Nanobody design against an LpdD-like chaperone-like domain

A methionine on a strand stood out in a binding site otherwise built from helices and loops, where nonpolar side chains lay among many glutamates. The site belonged to an LpdD-like chaperone-like domain-containing protein from a Deltaproteobacteria bacterium, and the binder was a nanobody. All structures here were modelled, and every effect on binding came from a computed interface score rather than an experiment.

Target sequence: MAEGPWQVSERKGRLEVTAWVKALGEDLVVLLFGGAKPHIGAVGMAEPRPSLRDPKEISATSSVFTFLGHKEDVVAKAVAEDLAKALNRKVVVVAGMHWEGLREEEVEEVLRLCEALTRRIIEGFGGEV

Starting nanobody: QVQLQESGGGLVQSGGSLRLSCAASRNSSINLGTGWYRQAPGNQRELVASIVSLLGINYVDSVKGRFTISRDIAENTVYLQMNSLNPEDTAVYYCKGYFFRRGTFSSYWGKGTQVTVSS

Modelled complex:
């Protein structure tokens, strides 16, 4: 049910990321989490707007708040921005992800899982990917 | 296409400080972070410090407690504060930027900035 709440997960080996999704009227709240220790690392926020280049296209203004010592800022901001553009909705993404001994190639995989989750969320609201 | 611009190198006396900057162009994909590397004459380029999304901050043992890496996301710039410098820190310092675009990582090197520490 698109209004939520609902969850979707993507996994590759030991890497699993879950999105919990809830619509608040026209707006969207997403919790994005994975790994061993539940927490809040960063909050990404995005607001859709007409593109300056082509007013028929949707762009987004985004920002992020990062809690001390946490590193999910870029992911939270990117997911929020992508969702706002694709769905034309105000979006807040709360991200918390931690795996012990995470390797560089695993970072690439986590980002691909987050992209896949983003596409699934977009499809869940009938949006185009 | 991303361009990286290093600055802040120079000549400093032993015990002194320098602050290096690595600014990425505004046309960047998602900027995931930066690693600082150094290369002394006759040696291979080695990692000094890095700040990368999901990986966090890392330092090589020889600089822990003396160097601090930090990031200004709004200015798309990463800094390396180098304190208590000694002649063994003399090297060309390079930044390596990491970017993500359409499901793919890419990385780019800066051109380097010379740091020389005199006794």
């Amino acid at each position: 049910m698109a209004e939520g709440p609902w969850q979707v997960s993507e996994r590759k080996g030991r890497l699993e990321v879950t999105a919990w999704v809830k619509a608040l009227g026209e707006d969207l709240v997403v919790l994005l989490f994975g790994g061993a220790k539940p927490h809040i690392g960063a909050v990404g926020m995005a607001e859709p707007r007409p593109s300056l280049r082509d007013p028929k296209e949707i762009s987004a203004t985004s920002s992020v708040f990062t809690f001390l010592g946490h590193k999910e800022d870029v992911v939270a901001k990117a997911v929020a921005e992508d969702l706002a553009k694709a769905l034309n909705r105000k979006v807040v993404v709360v991200a918390g992800m931690h795996w012990e001994g995470l390797r560089e190639e695993e970072v690439e995989e986590v980002l691909r899982l987050c992209e896949a989750l983003t596409r699934r969320i977009i499809e869940g609201f009938g949006g185009e990917v | 296409q991303v361009q990286l611009q290093e600055s802040g190198g120079g000549l400093v006396q032993s015990g002194g400080s320098l602050r290096l900057s690595c600014a990425a162009s505004r046309n960047s994909s998602i900027n995931l972070g930066t690693g600082w590397y150094r290369q002394a004459p006759g040696n291979q380029r080695e990692l000094v410090a890095s700040i990368v999304s999901l990986l966090g901050i890392n330092y090589v043992d020889s600089v822990k407690g003396r160097f601090t890496i930090s990031r200004d996301i709004a200015e798309n710039t990463v800094y390396l504060q180098m304190n208590s410098l000694n002649p063994e820190d003399t090297a060309v310092y390079y930044c390596k930027g990491y970017f993500f675009r359409r499901g793919t990582f890419s990385s780019y090197w800066g051109k380097g900035t010379q740091v020389t520490v005199s006794s």

Numbering ran sequentially along each chain, not by an antibody scheme. At the start, the binder's CDR1 touched target A78 and L111, its CDR2 lay against a nonpolar patch around target M97 and V107, and its CDR3 covered the helix bearing target L111 and E115. Each design was made from, and compared with, the current lead, the best design up to that point. Swaps always refer to the binder.

The first design carried S53T+G56Y in CDR2, where S53 had rested on target V74 and G56 had only grazed target K71. The modelled interaction got stronger, and this became the current lead. T53 kept V74 and hydrogen-bonded to the K71 backbone, Y56 lay against target H98, and binder L54 picked up target E72. Both larger side chains plausibly improved the fit, though this design could not divide the credit.

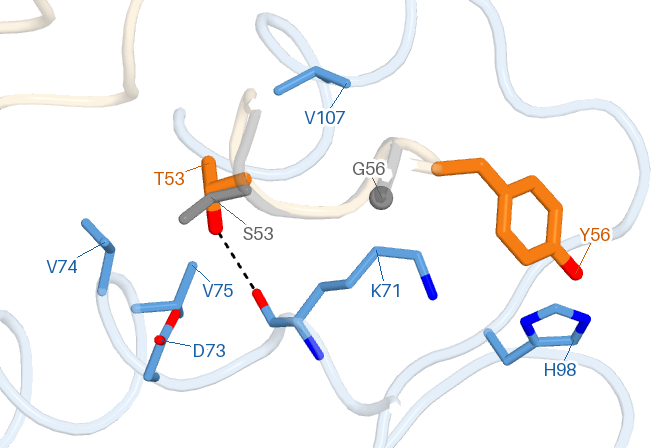
S53T+G56Y near target K71, V74 and H98, with old side chains in gray, new ones in orange and target residues in blue. Only one of the repeated predictions is pictured each time, with dashes for its possible hydrogen bonds; a bond that most other predictions lack is treated as absent in the text.

L54K+Y56W altered the same loop. Binder L54 had made a backbone-to-backbone hydrogen bond with target K71 and packed against E72, V107 and V110, while Y56 had touched target H98. Predicted affinity fell sharply, and the lead stayed. No reliable pose emerged. Burying a charged lysine among valines was a likely cost, but the bulky tryptophan could also have interfered.

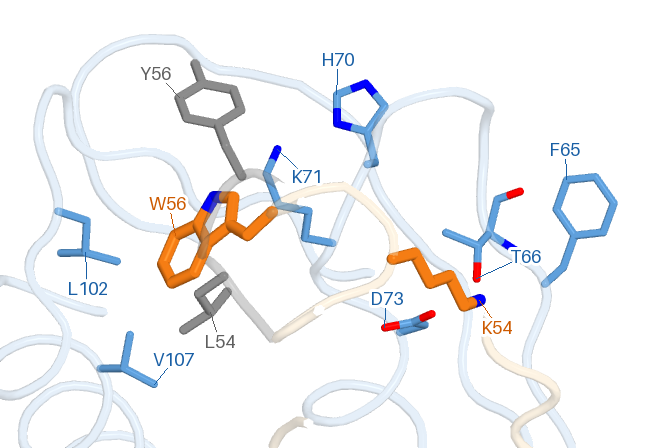
L54K+Y56W overlaid on the earlier pose, with target H70, K71, L102 and V107.

In L55I+R101F, the CDR2 leucine had lain against target L102, E104 and V107, and the CDR3 arginine had scarcely reached target E115. The pair was predicted to be very damaging and was dropped. The model could not place this binder with confidence, so no contacts explained the result. Isoleucine's branch near the backbone might have fitted poorly, or an arginine might have been useful beside this acidic surface.

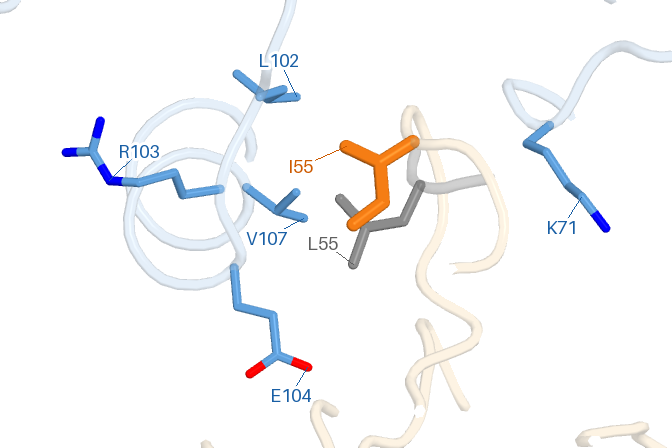
L55I with target K71, L102, E104 and V107.

F100W+S107T changed CDR3, where F100 had packed against target L111, R112 and E115 and S107 had made no lasting contact. This design was predicted to bind more tightly and became the current lead. The pose shifted, and W100 settled against target A78, V79, D82, C114 and E115, hydrogen-bonding to D82, while T107 just brushed target E108. Binder L47 and S50 reached target E104, and framework contacts with target D73 disappeared. Tryptophan seemed the likelier contributor, since its broad ring could span two helices and offer an NH to the aspartate.

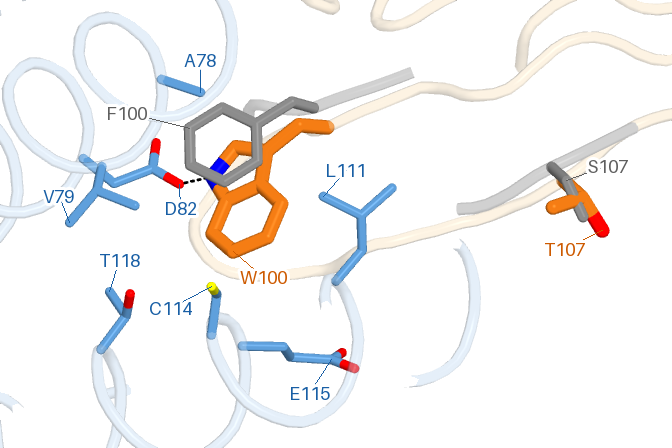
F100W+S107T, with the old binder overlaid on the new pose, beside target A78, V79, D82, C114 and E115.

G103R+F105Q also lay in CDR3. The backbone of G103 had hydrogen-bonded to target D82, and F105 had covered target E108, L111 and R112 while its backbone bonded to E115. The design was far inferior by the score and was set aside. It had no dependable pose. Arginine may have been too large for the glycine's place, and glutamine would have removed an aromatic cover from L111.

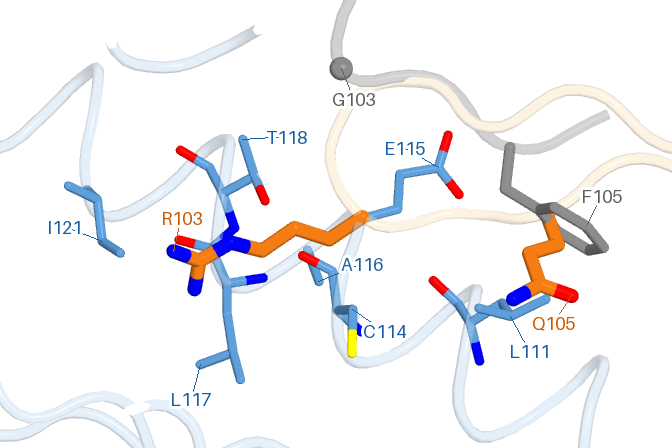
G103R+F105Q overlaid on the earlier pose, with target L111, C114, E115 and T118.

T53S+L55F was tried in CDR2, where T53 had bonded to the target K71 backbone and touched L111, and L55 had sat against target L102, E104 and V107. The modelled interaction got weaker, leaving the lead unchanged. S53 bonded to the backbone of target K71, V74 and V75 but left L111, and F55 only skimmed K71. Binder L54 lost its backbone bond to K71. The ring apparently did not fit the leucine's niche, although either swap could have rearranged the loop.

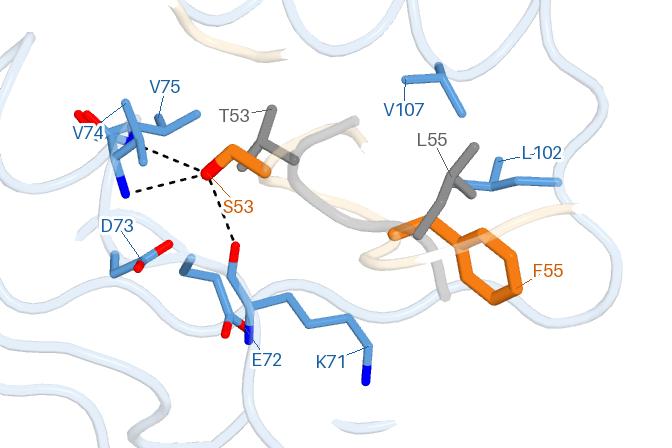
T53S+L55F with target K71, V74, V75, L102 and V107.

Y56G+T104V combined a CDR2 and a CDR3 swap. In the current lead, Y56 had leaned on target K71 and T104 had hardly touched target E115. Predicted affinity was essentially unchanged, and neither swap was kept. G56 and V104 made only glancing contact with the same partners. The tyrosine therefore seemed dispensable in this pose, unless the two effects cancelled.

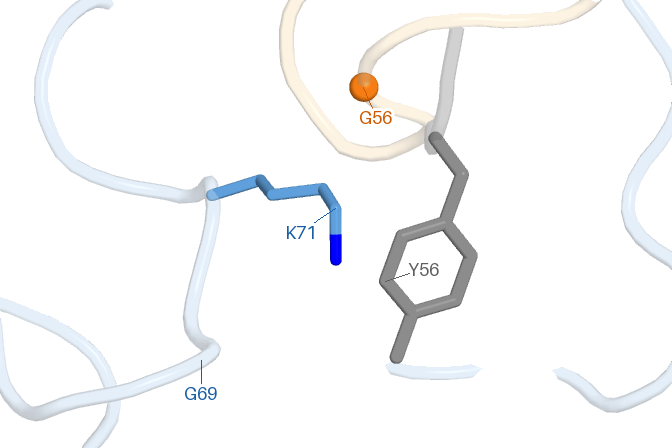
Y56G with target G69 and K71.

T53S+W100F replaced the threonine that touched target K71 and L111 and the tryptophan that spanned target A78 to E115 and bonded to D82. It was predicted to bind much more weakly and was discarded. F100 touched target D82, E115 and T118, but without the hydrogen bond or the packing on A78, V79 and C114. S53 moved toward target E72, V74 and V75, and binder L54 lost its K71 bond. Both ends of the interface had probably loosened.

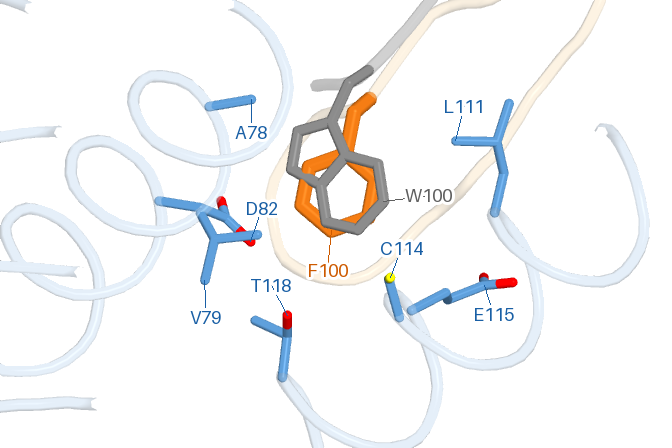
W100F with target A78, V79, D82, C114, E115 and T118.

I30R+T53S paired the same serine with a swap in CDR1, where I30 had rested on target A78. Predicted affinity dropped steeply, so the lead held. S53 kept the K71 backbone bond without touching L111. R30 stretched over target V74, K77 and A78 and formed a salt bridge with E81, but also brought its positive charge close to K77. That repulsion may have offset the salt bridge.

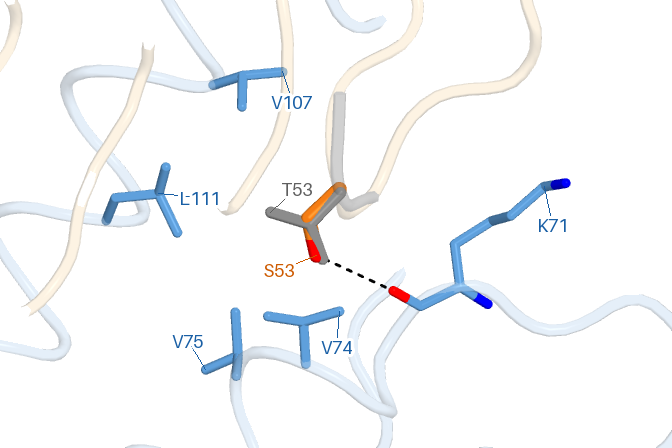
T53S with target K71, V74, V75 and L111.

In N31D+N58F, CDR1 residue N31 had been only marginally in contact with target V74, and CDR2 residue N58 had hydrogen-bonded to target E104. The design was inferior by the score and was not retained. D31 remained marginal, and F58 found no stable partner. The lost hydrogen bond was one possible cause, and an extra negative charge near an acidic target was another.

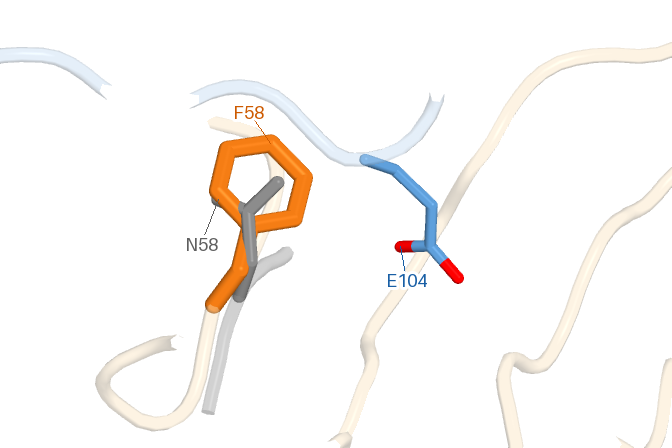
N58F with target E104.

T53S was then made alone, removing just a methyl group from the residue that touched target K71 and L111. The swap was predicted to be damaging, and threonine stayed. Serine preserved the K71 backbone bond but lost L111, as in every design that had carried it, and binder N58 let go of target E104. The methyl probably supplied packing and steadied the loop. Because this loss was smaller than those with W100F or I30R added, each of those swaps likely had a cost of its own.

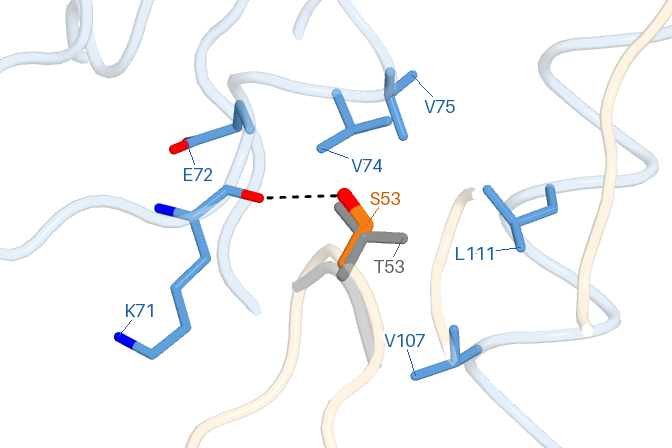
T53S with target K71, V75, V107 and L111.

L54P+L55A replaced both CDR2 leucines. L54 had bonded to the target K71 backbone and packed against E72, M97, V107 and V110, and L55 had met target L102, E104 and V107. The modelled interaction got much weaker, and both leucines were kept. No trustworthy pose was found. Proline lacks a backbone NH and restricts loop shape, and alanine is short, so the pair plausibly undermined both hydrogen bonding and packing.

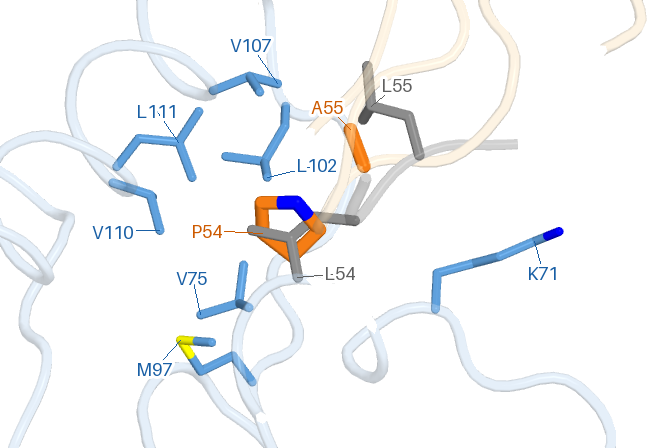
L54P+L55A with target K71, M97, L102, V107 and V110.

G103A added a methyl group in CDR3, where the glycine had contributed only a backbone hydrogen bond to target D82. Predicted affinity rose greatly, and the design became the current lead. A103 retained that bond, added a backbone bond to target R119, and packed against T118, R119 and V129. Binder T104 also bonded to R119. The methyl seemed to fill a small space and may have stiffened the loop, whereas the arginine tried earlier might not have fitted.

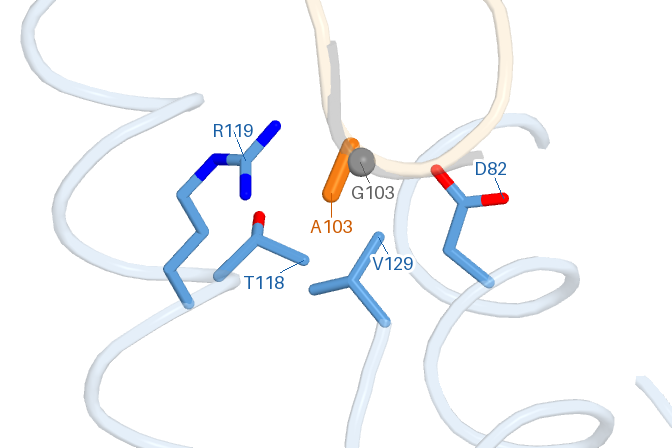
G103A with target D82, T118, R119 and V129.

F105Y put a hydroxyl on the CDR3 ring that covered target E108, L111 and R112, at a position whose backbone bonded to E115. This design was predicted to bind more weakly and was not carried forward. Y105 kept the packing and hydrogen-bonded to E108, but the E115 bond vanished, and binder S50 and N58 lost contacts with target E104. Accommodating the hydroxyl apparently cost more than its new bond returned.

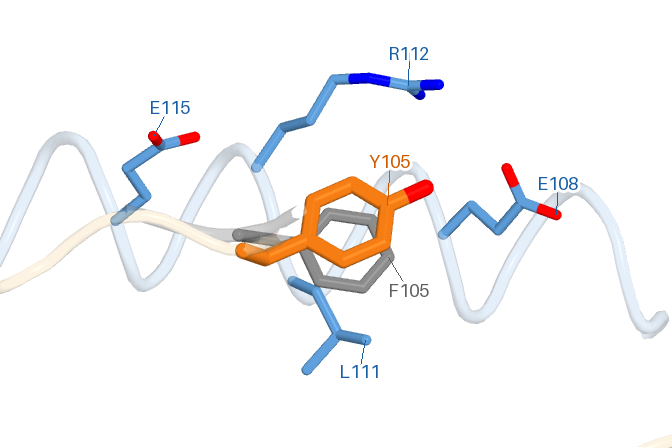
F105Y with target E108, L111, R112 and E115.

L54R placed a long, charged side chain where leucine had lain against target E72, M97, V107 and V110 and bonded to the K71 backbone. It was inferior by the score, and the lead remained. R54 made a salt bridge with target D73 in place of all those contacts, and binder T53 came off target V75 and L111. The charge seemed to avoid the nonpolar patch, consistent with the earlier design containing lysine here.

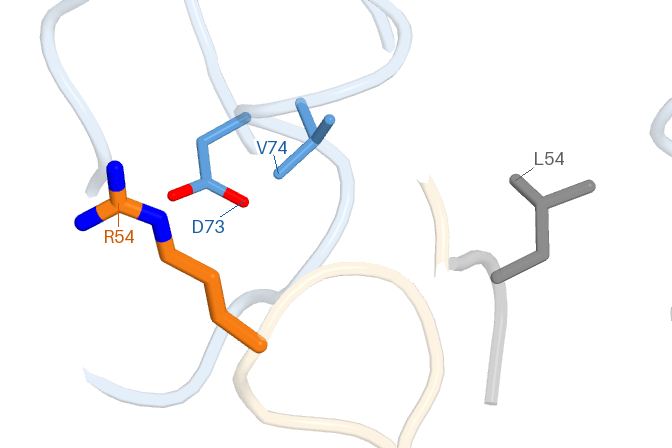
L54R, with the old binder overlaid on the new pose, beside target D73 and V74.

A103G+T107V changed the CDR3 alanine that contacted target D82, T118, R119 and V129 and the threonine that lightly touched target E108. Predicted affinity fell a long way, and both swaps were rejected. G103 held only the D82 bond, V107 had no consistent contact, and binder L47 and S50 left target E104. This mirrored the gain from G103A alone, making the missing methyl the likely main cause.

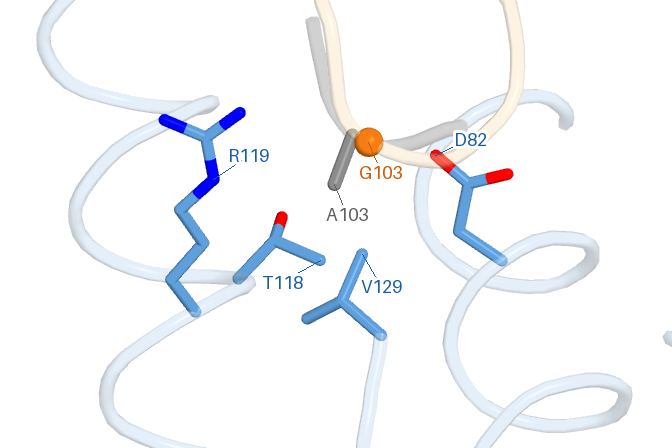
A103G with target D82, T118, R119 and V129.

Y56F removed the hydroxyl from the CDR2 tyrosine, which by then hydrogen-bonded to the target G69 backbone and rested on K71. The swap was predicted to be tolerated, with no real change, so the lead kept tyrosine. F56 packed against both G69 and K71. The hydrogen bond appeared to be worth little, in keeping with the earlier tolerance of glycine.

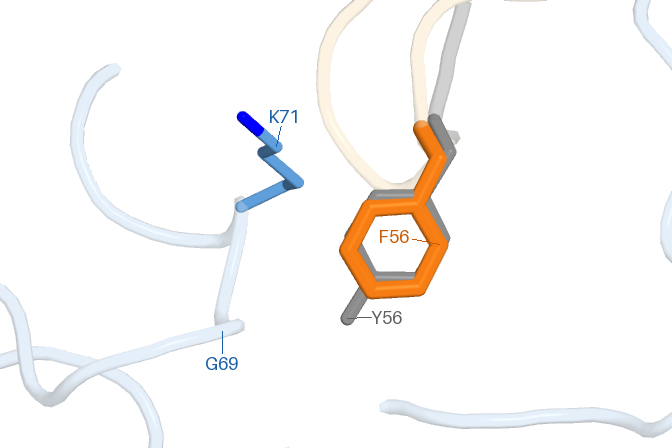
Y56F with target G69 and K71.

Y98K+F105Y altered two CDR3 rings. Y98 had packed against and hydrogen-bonded to target E108, and F105 had covered target E108, L111 and R112. The combination was predicted to be severely damaging and was abandoned. No convincing pose remained. Since F105Y alone had cost less, Y98K probably added to the harm, perhaps because a flexible lysine could not replace the ring's packing despite a charge complementary to E108.

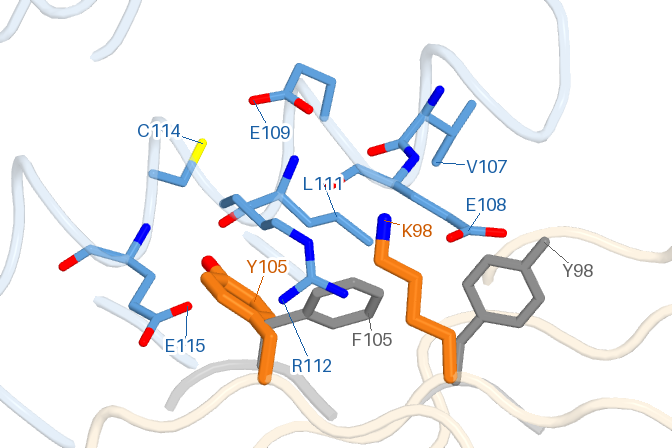
Y98K+F105Y overlaid on the earlier pose, with target E108, L111, R112 and E115.

The best design overall carried S53T+G56Y+F100W+G103A+S107T. It had a confidently modelled interface and was predicted to bind far more tightly than the starting nanobody.

Final nanobody: QVQLQESGGGLVQSGGSLRLSCAASRNSSINLGTGWYRQAPGNQRELVASIVTLLYINYVDSVKGRFTISRDIAENTVYLQMNSLNPEDTAVYYCKGYFWRRATFSTYWGKGTQVTVSS

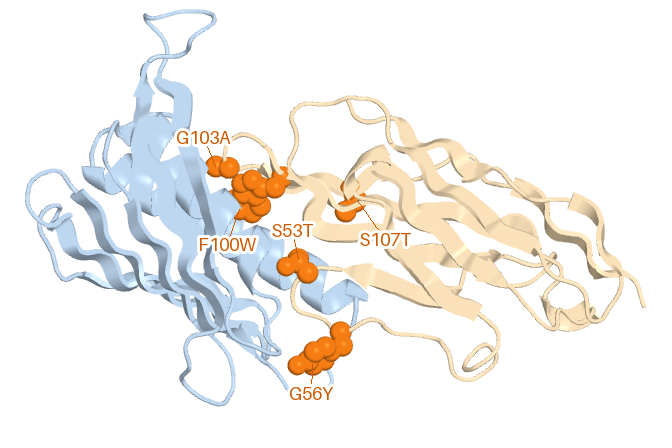
The whole final complex, with the target in pale blue, the binder in pale orange and side chains that differ from the start as orange spheres.

The predictions favored a binder that gripped this target with two loops. In CDR2, they favored threonine at 53, bonding to the target K71 backbone while packing on V75 and L111, and leucines at 54 and 55 against the patch formed by target M97, L102, V107 and V110. In CDR3, they favored tryptophan at 100 between the helices and bonded to target D82, a small alanine at 103 against target T118, R119 and V129, and phenylalanine at 105 over target L111. Binder S50 and N58 supplied polar partners for target E104, as K96 and Y98 did for target E108. Position 56 was permissive.

The predictions disfavored charge at 54, serine at 53, glycine at 103 and tyrosine at 105. On less direct evidence from paired swaps, they also argued against replacing L55, Y98 or W100, or putting arginine at 30 near target K77. Although the site was rich in acidic residues, new salt bridges did not compensate for disturbed packing, and closely fitting, mostly nonpolar side chains fared best in the models.